# Tuning a nanobody against a Crp-type helix-turn-helix protein

The target was an HTH crp-type domain-containing protein from Eubacteriales, possibly a single domain of it, and the binder was a 121-residue nanobody. All structures and outcomes here came from computation, and none was measured in the lab.

Target sequence: MLTHKIEHMAQKNTRDKLLSYLSMEAEKSGSAEFRIPFNRQQLADYLSVDRSAMSRELSHMKEEGILEYQRNRFRLISPRISS

Starting nanobody: QVQLQESGGGLVQAGGSLRLSCAASGRTSSILFMGWFRQAPGTEREFVAAINVIFGITYYADSVKGRFTISIDKAKNTVYLQMNSLKPEDTAVYYCAAITIGNRRREFEYWGQGTQVTVSS

Folding the sequences together gives this model.
């Protein structure tokens, strides 16, 4: 019970840091598709998170359908608006 | 799984302002987008505005850009539509809508009951 709560809180922290960073980069680029100036290790260092945990969280977000990525390129999923 | 309740509609003079609210309940942690559509009698429902609740990216129909602003209070699971410089052609029933995480179609799938906005000339 306690171990799962600690692990959940750590995953939430990593996810929150990733979302905050990616949101900032999307806003700076003015586009739902953008590149970041980091590889995975550099990004993990910049965000002060564990690299493996970060990579797993990115994979979870991709599986959830909230973003796509390839290397340092990211694409935020857009709604289908056409009627 | 997700329920949406709009409020804030009413009668307003042209040039006036209204603020619509849409409170989400149920499995709100699964919501990816929230937005607004509107429908006037005898017309098809049209897109007004939407927000990505995770990244904060906003989307607007051309007809409302510069006049309407969508925003979200994540703590309350509530999205707002601030409507300024209202025109008679903005008269419609406004519907709140949502897309949840995992929706491969990326189409709005949950809908509120609607709130009437009437703009008099």
């Amino acid at each position: 019970m306690l171990t799962h709560k600690i692990e959940h809180m750590a995953q939430k922290n990593t996810r929150d840091k990733l979302l905050s960073y990616l949101s900032m980069e999307a806003e700076k680029s003015g586009s739902a598709e953008f590149r970041i100036p980091f590889n995975r290790q550099q990004l993990a260092d910049y965000l002060s998170v564990d690299r493996s945990a970060m990579s797993r969280e990115l994979s979870h977000m991709k599986e959830e359908g909230i973003l796509e990525y390839q290397r340092n390129r990211f694409r935020l999923i857009s709604p289908r608006i056409s009627s | 799984q997700v329920q949406l309740q709009e409020s804030g509609g009413g009668l307003v003079q042209a040039g006036g302002s209204l603020r619509l609210s849409c409170a989400a309940s149920g499995r709100t942690s699964s919501i990816l987008f929230m937005g607004w559509f509107r429908q006037a009698p005898g017309t098809e429902r049209e897109f007004v505005a939407a927000i990505n609740v995770i990244f904060g990216i906003t989307y607007y129909a051309d007809s409302v850009k510069g006049r309407f602003t969508i925003s979200i209070d994540k703590a309350k699971n509530t999205v707002y539509l601030q409507m300024n410089s209202l025109k008679p052609e903005d008269t419609a029933v406004y519907y709140c809508a949502a897309i949840t995480i995992g929706n491969r179609r990326r189409e709005f799938e949950y809908w509120g009951q609607g709130t009437q906005v009437t703009v008099s000339s």

Residues are numbered sequentially along each chain, without an antibody numbering scheme.

The starting design sat across two neighbouring patches. On one, Ile54, Phe55 and Ile57 of CDR2 covered the target's Leu19, Ser23, Ile66 and Leu76, while the binder's Leu32 and Ile101 also leaned on Ile66. On the other, the binder's Phe33, Tyr59, Ile99, Arg106 and Phe108 gathered around Pro79 in a target loop, and framework Phe47 met the target's Ile81. CDR3 added backbone hydrogen bonds from Gly102 to the target's Glu64 and from Arg106 to its Arg80, which also formed a salt bridge with the binder's Glu107.

Each round altered the template, meaning the best design up to that point, and was compared with it.

## Round 1: F33L

Predicted binding was essentially unchanged by F33L, so the template stayed. In CDR1, Phe33 had rested against the target's Ser78 and Pro79. Leucine kept those contacts and reached Ile77 too, but other contacts slipped, including the binder's Ile99 with Pro79. An aromatic ring did not seem essential here.

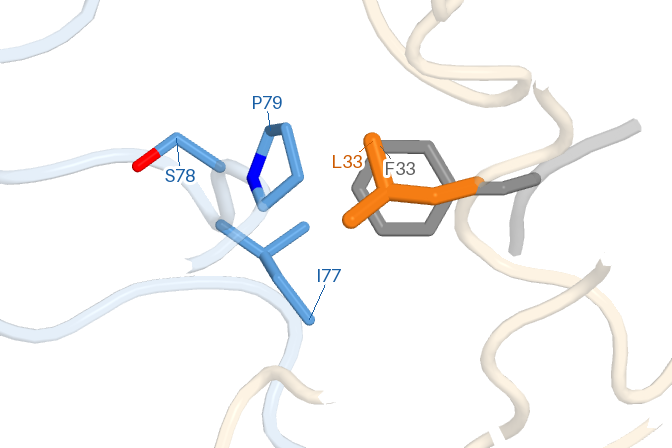
F33L beside the target's Ile77, Ser78 and Pro79, with the old side chain in gray, the new one in orange and target residues in blue. Each close-up shows one of several predicted models, with close polar atoms joined by dashes; the discussion ignores those that don't recur across predictions.

## Round 2: L32N/I101L

L32N/I101L outperformed the template in silico and took its place. In CDR1, Leu32 had lain against the target's Ile66, whereas Asn32 hydrogen-bonded to the backbone of Gly65. In CDR3, Leu101 touched the target's Glu64 and Ile66 just as isoleucine had. A small amide suits exposed loop backbone, but neither replacement was tested alone, so the credit belongs to the pair.

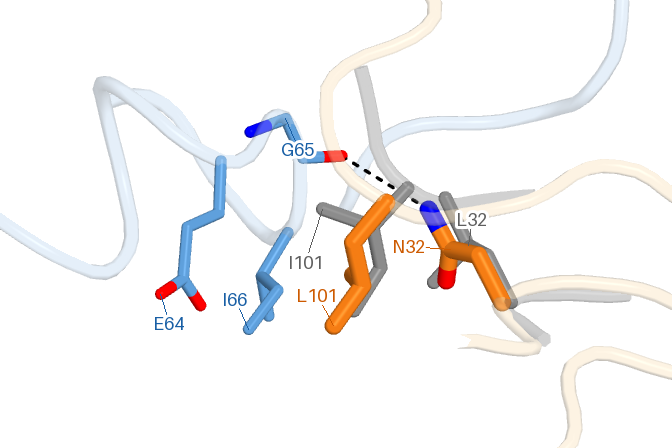
L32N and I101L near the target's Glu64, Gly65 and Ile66.

## Round 3: I57W/F108Y

With I57W/F108Y, the modelled interaction got much weaker, and the pair was dropped. Trp57 kept isoleucine's contact with the target's Leu76 and spread to Ala26, Gly30 and Ser31. In CDR3, Tyr108 only grazed the target's Pro79, where phenylalanine had sat firmly, and the binder's Arg106 lost its backbone bond to Arg80. The wider reach apparently could not make up for a looser hold on that loop.

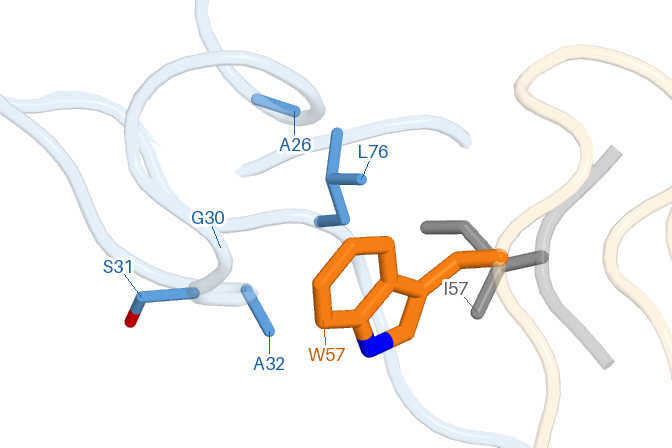
I57W with the target's Ala26, Gly30, Ser31, Ala32 and Leu76.

## Round 4: F33Y/G102A

F33Y/G102A was predicted to be severely damaging and was discarded. The variant could not be placed reliably on the target, leaving no new contacts to read. A hydroxyl at position 33 may fit poorly near the target's Ser78 and Pro79. Alternatively, alanine may have restricted the CDR3 backbone where Gly102 had bonded to the target's Glu64.

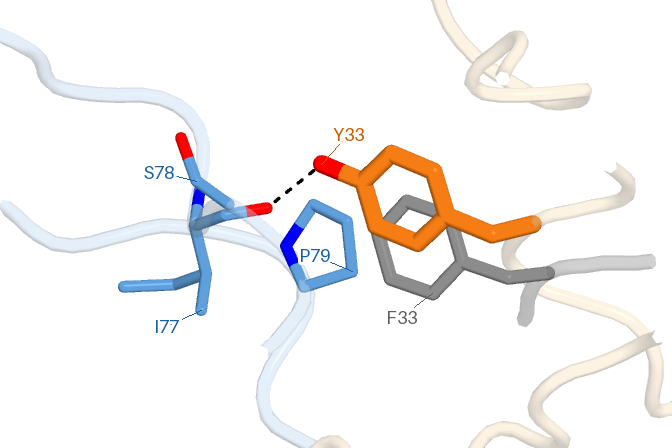
F33Y next to the target's Ile77, Ser78 and Pro79.

## Round 5: I99F

Predicted binding improved with I99F, which was carried forward. Ile99 in CDR3 had reached only the target's Pro79, while phenylalanine lay along Ile77, Ser78 and Pro79. Aromatic rings stack well against proline and flat stretches of backbone, a likely reason for the gain.

The surroundings adjusted too. The binder's Asn32 moved its hydrogen bond from the target's Gly65 to Ile77, Phe55 gained a backbone hydrogen bond to Ser23, and Ile57 shifted from Leu76 to Ser23.

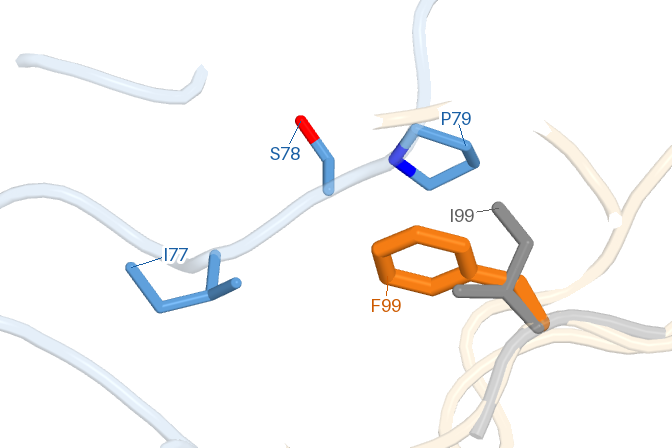
I99F at the target's Ile77, Ser78 and Pro79, with the old binder superimposed on the new pose.

## Round 6: G56K/I57L

The CDR2 pair G56K/I57L was predicted to be advantageous and became the template. Position 56 made no lasting target contact as either glycine or lysine. Ile57 had touched Ser23 and Glu27 on a target helix, and Leu57 kept only Ser23. These contacts do not explain the gain, and the two replacements cannot be separated.

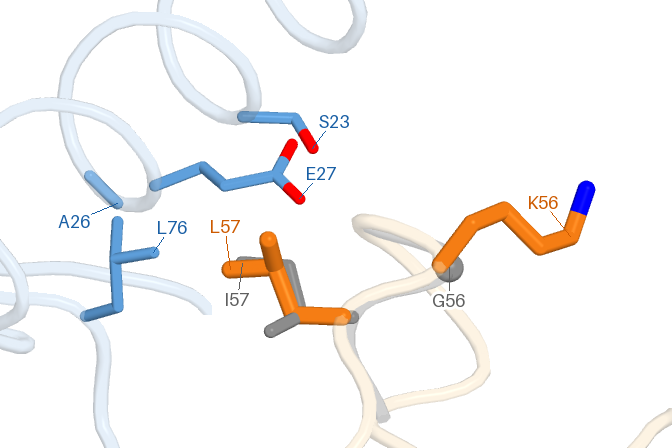
G56K and I57L, shown with the target's Ser23, Ala26, Glu27 and Leu76.

## Round 7: R106S/E107Y

R106S/E107Y badly underperformed in silico and was rejected. In the template, the binder's Arg106 shared a backbone hydrogen bond with the target's Arg80, which Glu107 by now only brushed. The variant had no dependable binding position. Serine can make the same backbone bond in principle, so the original side chains may have helped hold CDR3 in shape.

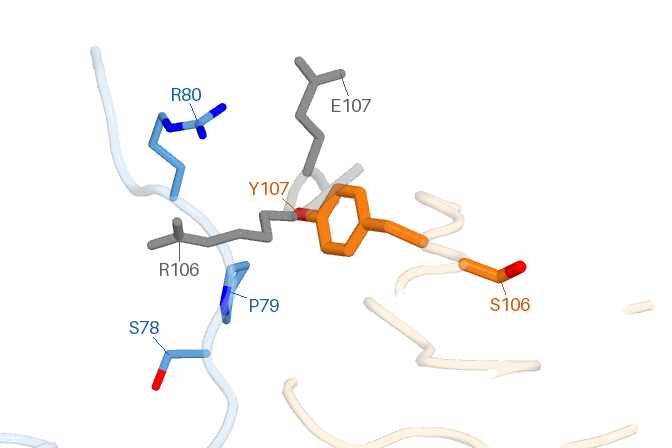
R106S and E107Y by the target's Ser78, Pro79 and Arg80, with the variant overlaid on the earlier pose.

## Round 8: F55W

F55W sharply reduced predicted binding, and phenylalanine stayed. The binder's Phe55 had nestled among the target's Leu19, Leu22, Ser23, Ile66 and Leu76. Tryptophan kept these neighbours, reached Met61 and Leu67, and hydrogen-bonded to the Ile66 backbone.

However, the backbone bond to Ser23 disappeared, and the binder's Ile54 came off Leu19. The larger ring probably entered this hydrophobic pocket at the cost of how CDR2 was seated.

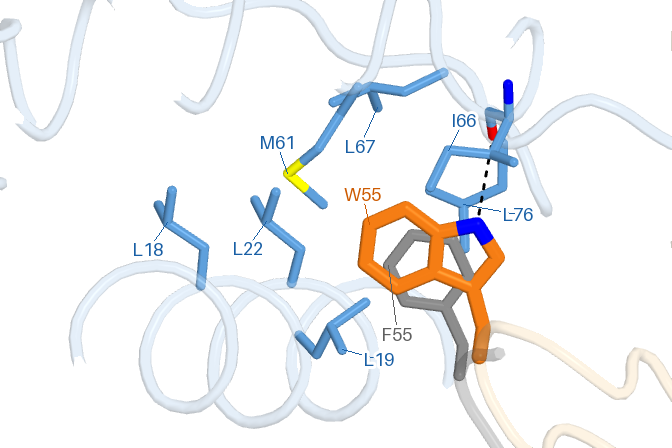
F55W among the target's Leu18, Leu19, Leu22, Met61, Ile66, Leu67 and Leu76.

## Round 9: I54S

The modelled interaction got weaker with I54S, which was not kept. Ile54 in CDR2 had spanned the target's Leu19 and Ile66, and serine made only faint contact with either. A short, polar side chain presumably left these greasy residues poorly covered.

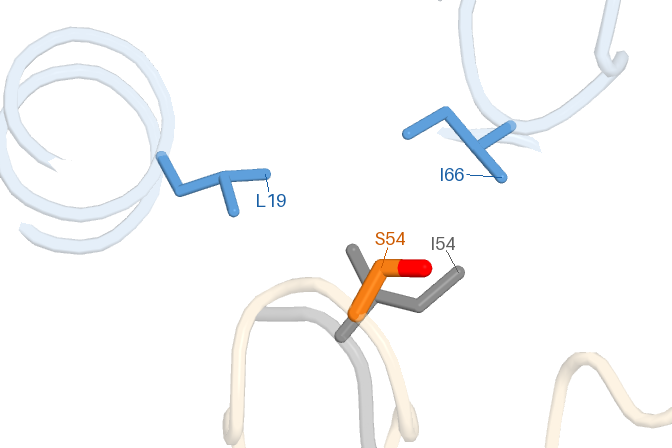
I54S facing the target's Leu19 and Ile66.

## Round 10: F99Y/F108W

F99Y/F108W fell far below the template in silico and was set aside. Tyr99 merely skimmed the target loop that phenylalanine had lain along. Trp108 held the contact with the target's Pro79 and added a hydrogen bond to the Arg80 backbone, but the binder's Arg106 lost its own bond there. Phe55 and Leu57 also lost contacts with the target helix, suggesting that extra bulk at one patch disturbed the other.

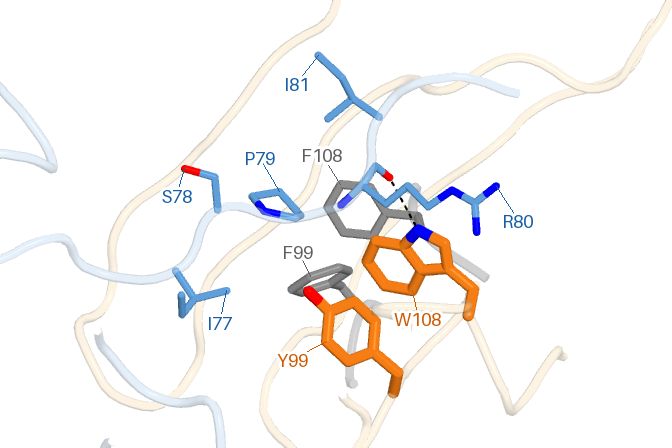
F99Y and F108W along the target loop from Ile77 to Ile81.

## Round 11: F55Y/L57G

For F55Y/L57G, predicted binding was greatly reduced, and the template stood. No trustworthy complex emerged. Tyrosine would bring a hydroxyl into the largely nonpolar pocket that Phe55 had occupied. Glycine would remove the side chain resting on the target's Ser23 and make CDR2 more flexible. Either could have contributed.

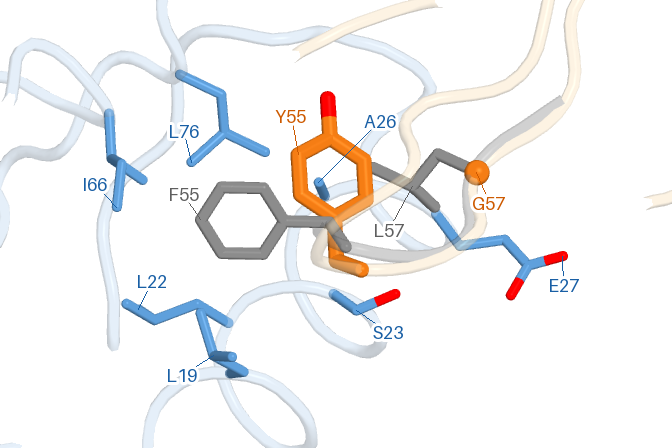
F55Y and L57G overlaid on the earlier pose, near the target's Leu19, Leu22, Ser23, Ile66 and Leu76.

## Round 12: F55Q/R106S

F55Q/R106S was predicted to be highly damaging and went no further. Again the binder found no reliable position. Glutamine is a poor chemical match for the target leucines that had surrounded Phe55, though R106S, at the CDR3 link to the target's Arg80, may share the blame.

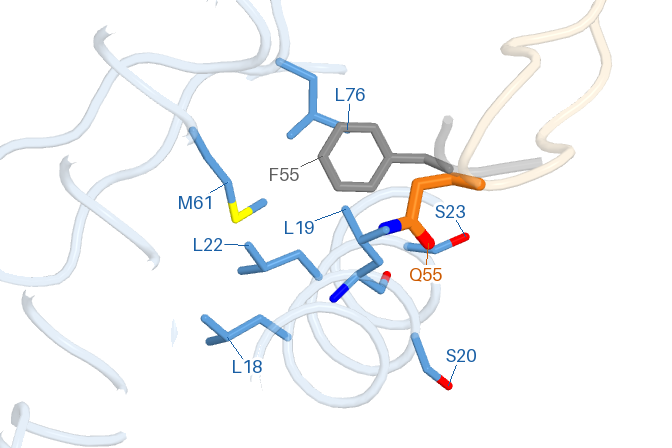
F55Q overlaid on the earlier pose, with target residues including Leu19, Leu22, Ser23, Met61 and Leu76.

## Round 13: I54V/L101R

I54V/L101R underperformed in silico, so neither replacement was kept. Val54, a carbon shorter than isoleucine, still touched the target's Ile66 but no longer Leu19. Arg101 gave up leucine's close contact with Ile66 and only brushed the target's Glu64 to Ile66, forming no salt bridge. The binder's Asn32 regained its bond to Gly65, which apparently did not offset the lost hydrophobic cover.

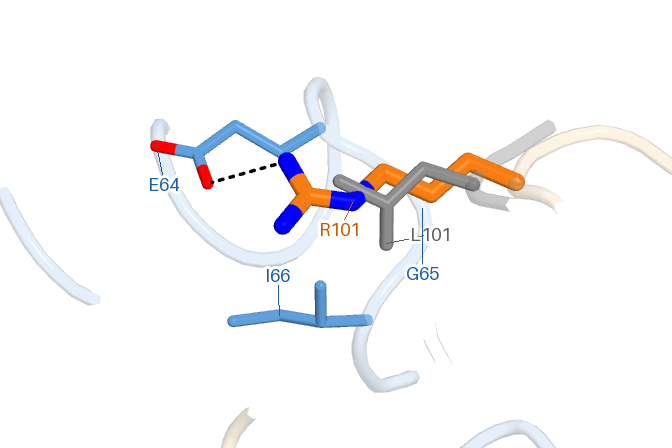
L101R beside the target's Glu64, Gly65 and Ile66.

## Round 14: I54V/R105Y

Predicted binding declined with I54V/R105Y, leaving the template in place. In CDR3, Tyr105 made a backbone hydrogen bond to the target's Arg80, which Arg105 had hardly contacted. Val54 again missed the target's Leu19, and the binder's Phe55 lost Ile66. Valine was never tested alone, but this echoed serine and suggested that position 54 needs isoleucine's reach.

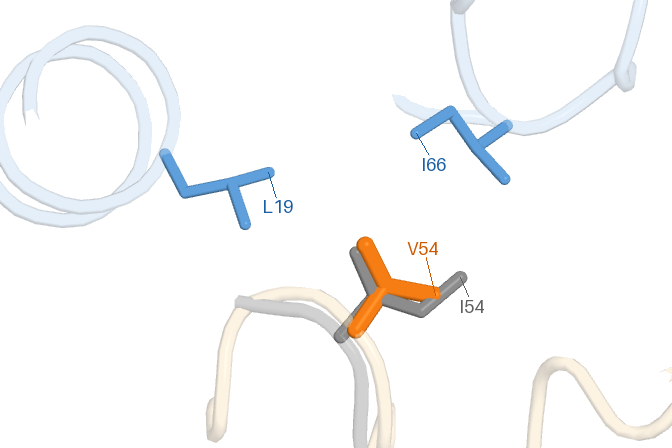
I54V with the target's Leu19 and Ile66.

## Round 15: F55V/F99A

The modelled interaction became far weaker under F55V/F99A, and both phenylalanines were retained. The variant's placement was too uncertain to interpret. It had lost the ring in the pocket by the target's Leu22 and the ring over Pro79 at once, and the smaller side chains probably could not fill those spaces.

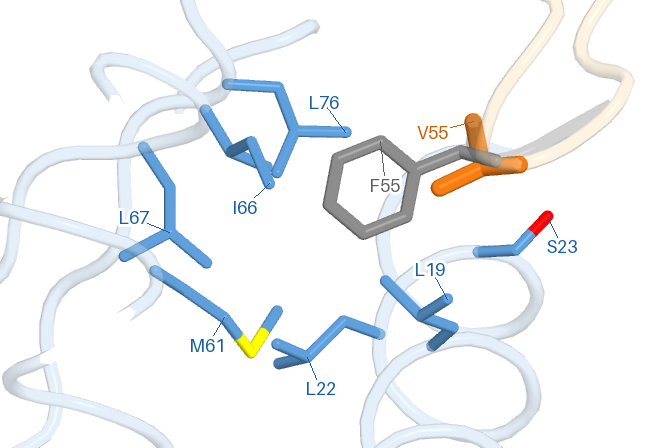
F55V overlaid on the earlier pose, amid the target's Leu19, Leu22, Ser23, Met61, Ile66, Leu67 and Leu76.

## Round 16: F99Y/L101F

F99Y/L101F was predicted to be strongly damaging and was not adopted. Phe101 met the target's Ile66 as leucine had. Tyr99 kept the target's Pro79 but lost Ile77 and Ser78. As in round 10, tyrosine covered the loop less well, hinting that its hydroxyl was hard to accommodate, although Phe101 could also have mattered.

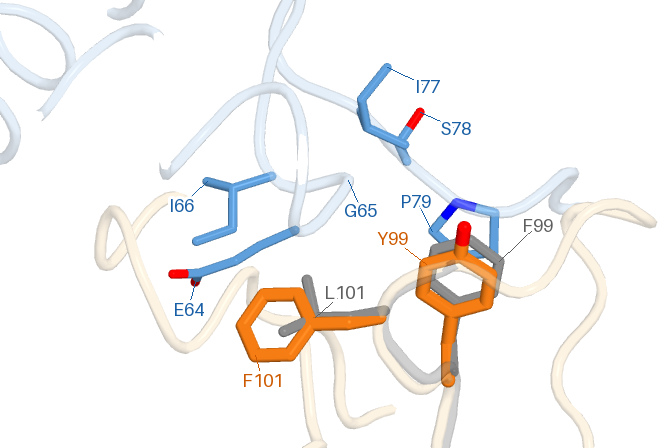
F99Y and L101F with the target's Glu64 to Ile66 and Ile77 to Pro79.

## Round 17: L57I/F99Q

Predicted binding dropped steeply with L57I/F99Q, which was rejected. Gln99 made no lasting target contact, and the binder shifted. Ile57 sat on the target's Leu76 instead of Ser23, and Phe55 lost its backbone bond to Ser23. Some starting contacts returned, such as the binder's Tyr59 with Pro79. Since isoleucine had served at position 57 in earlier templates, losing the ring at 99 seemed the likelier cause.

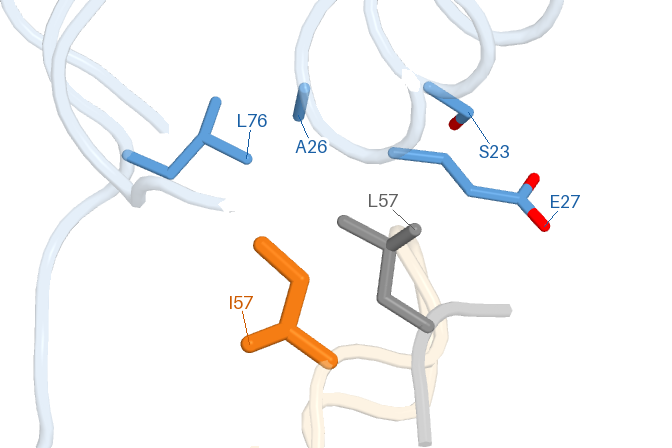
L57I near the target's Ser23, Ala26, Glu27 and Leu76.

## The resulting design

The best design was the template from round 6, carrying L32N/G56K/I57L/I99F/I101L. It far outperformed the starting nanobody in silico, and its interface was predicted with confidence.

Final nanobody: QVQLQESGGGLVQAGGSLRLSCAASGRTSSINFMGWFRQAPGTEREFVAAINVIFKLTYYADSVKGRFTISIDKAKNTVYLQMNSLKPEDTAVYYCAAFTLGNRRREFEYWGQGTQVTVSS

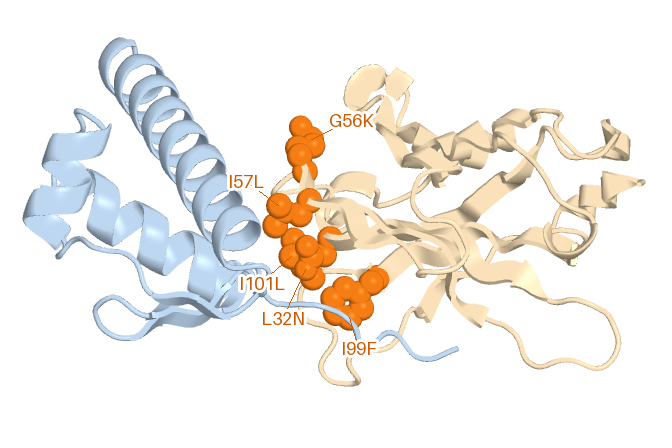
The whole final complex, with the target in pale blue, the binder in pale orange and side chains that differ from the start as orange spheres.

## What this target wants

The predictions favor a phenylalanine on each of two patches. The binder's Phe55 filled the pocket lined by the target's Leu19, Leu22, Ile66 and Leu76, with a backbone bond to Ser23. Its Phe99 lay along the target's Ile77 to Pro79.

Around the pocket, they favor aliphatic side chains: isoleucine at binder position 54 to span the target's Leu19 and Ile66, leucine at 101 against Ile66, and leucine at 57 against Ser23. On the target loop, the favored design kept the binder's Phe33 and Phe108 at Pro79, Phe47 at Ile81, and the backbone bond from Arg106 to Arg80. Leucine at 33 was tolerated in the starting design. Asn32 and Lys56 arrived in favorable pairs, but their individual value is unknown.

The predictions argue against tryptophan at 55 and serine at 54. With less certainty, because these were tested in pairs, they also disfavor valine at 54, smaller or more polar residues at 55 and 99, larger rings at 108, and serine at 106. Extra contacts from a bulkier side chain tended not to pay off when the backbone bond to the target's Ser23 or Arg80 was lost along the way.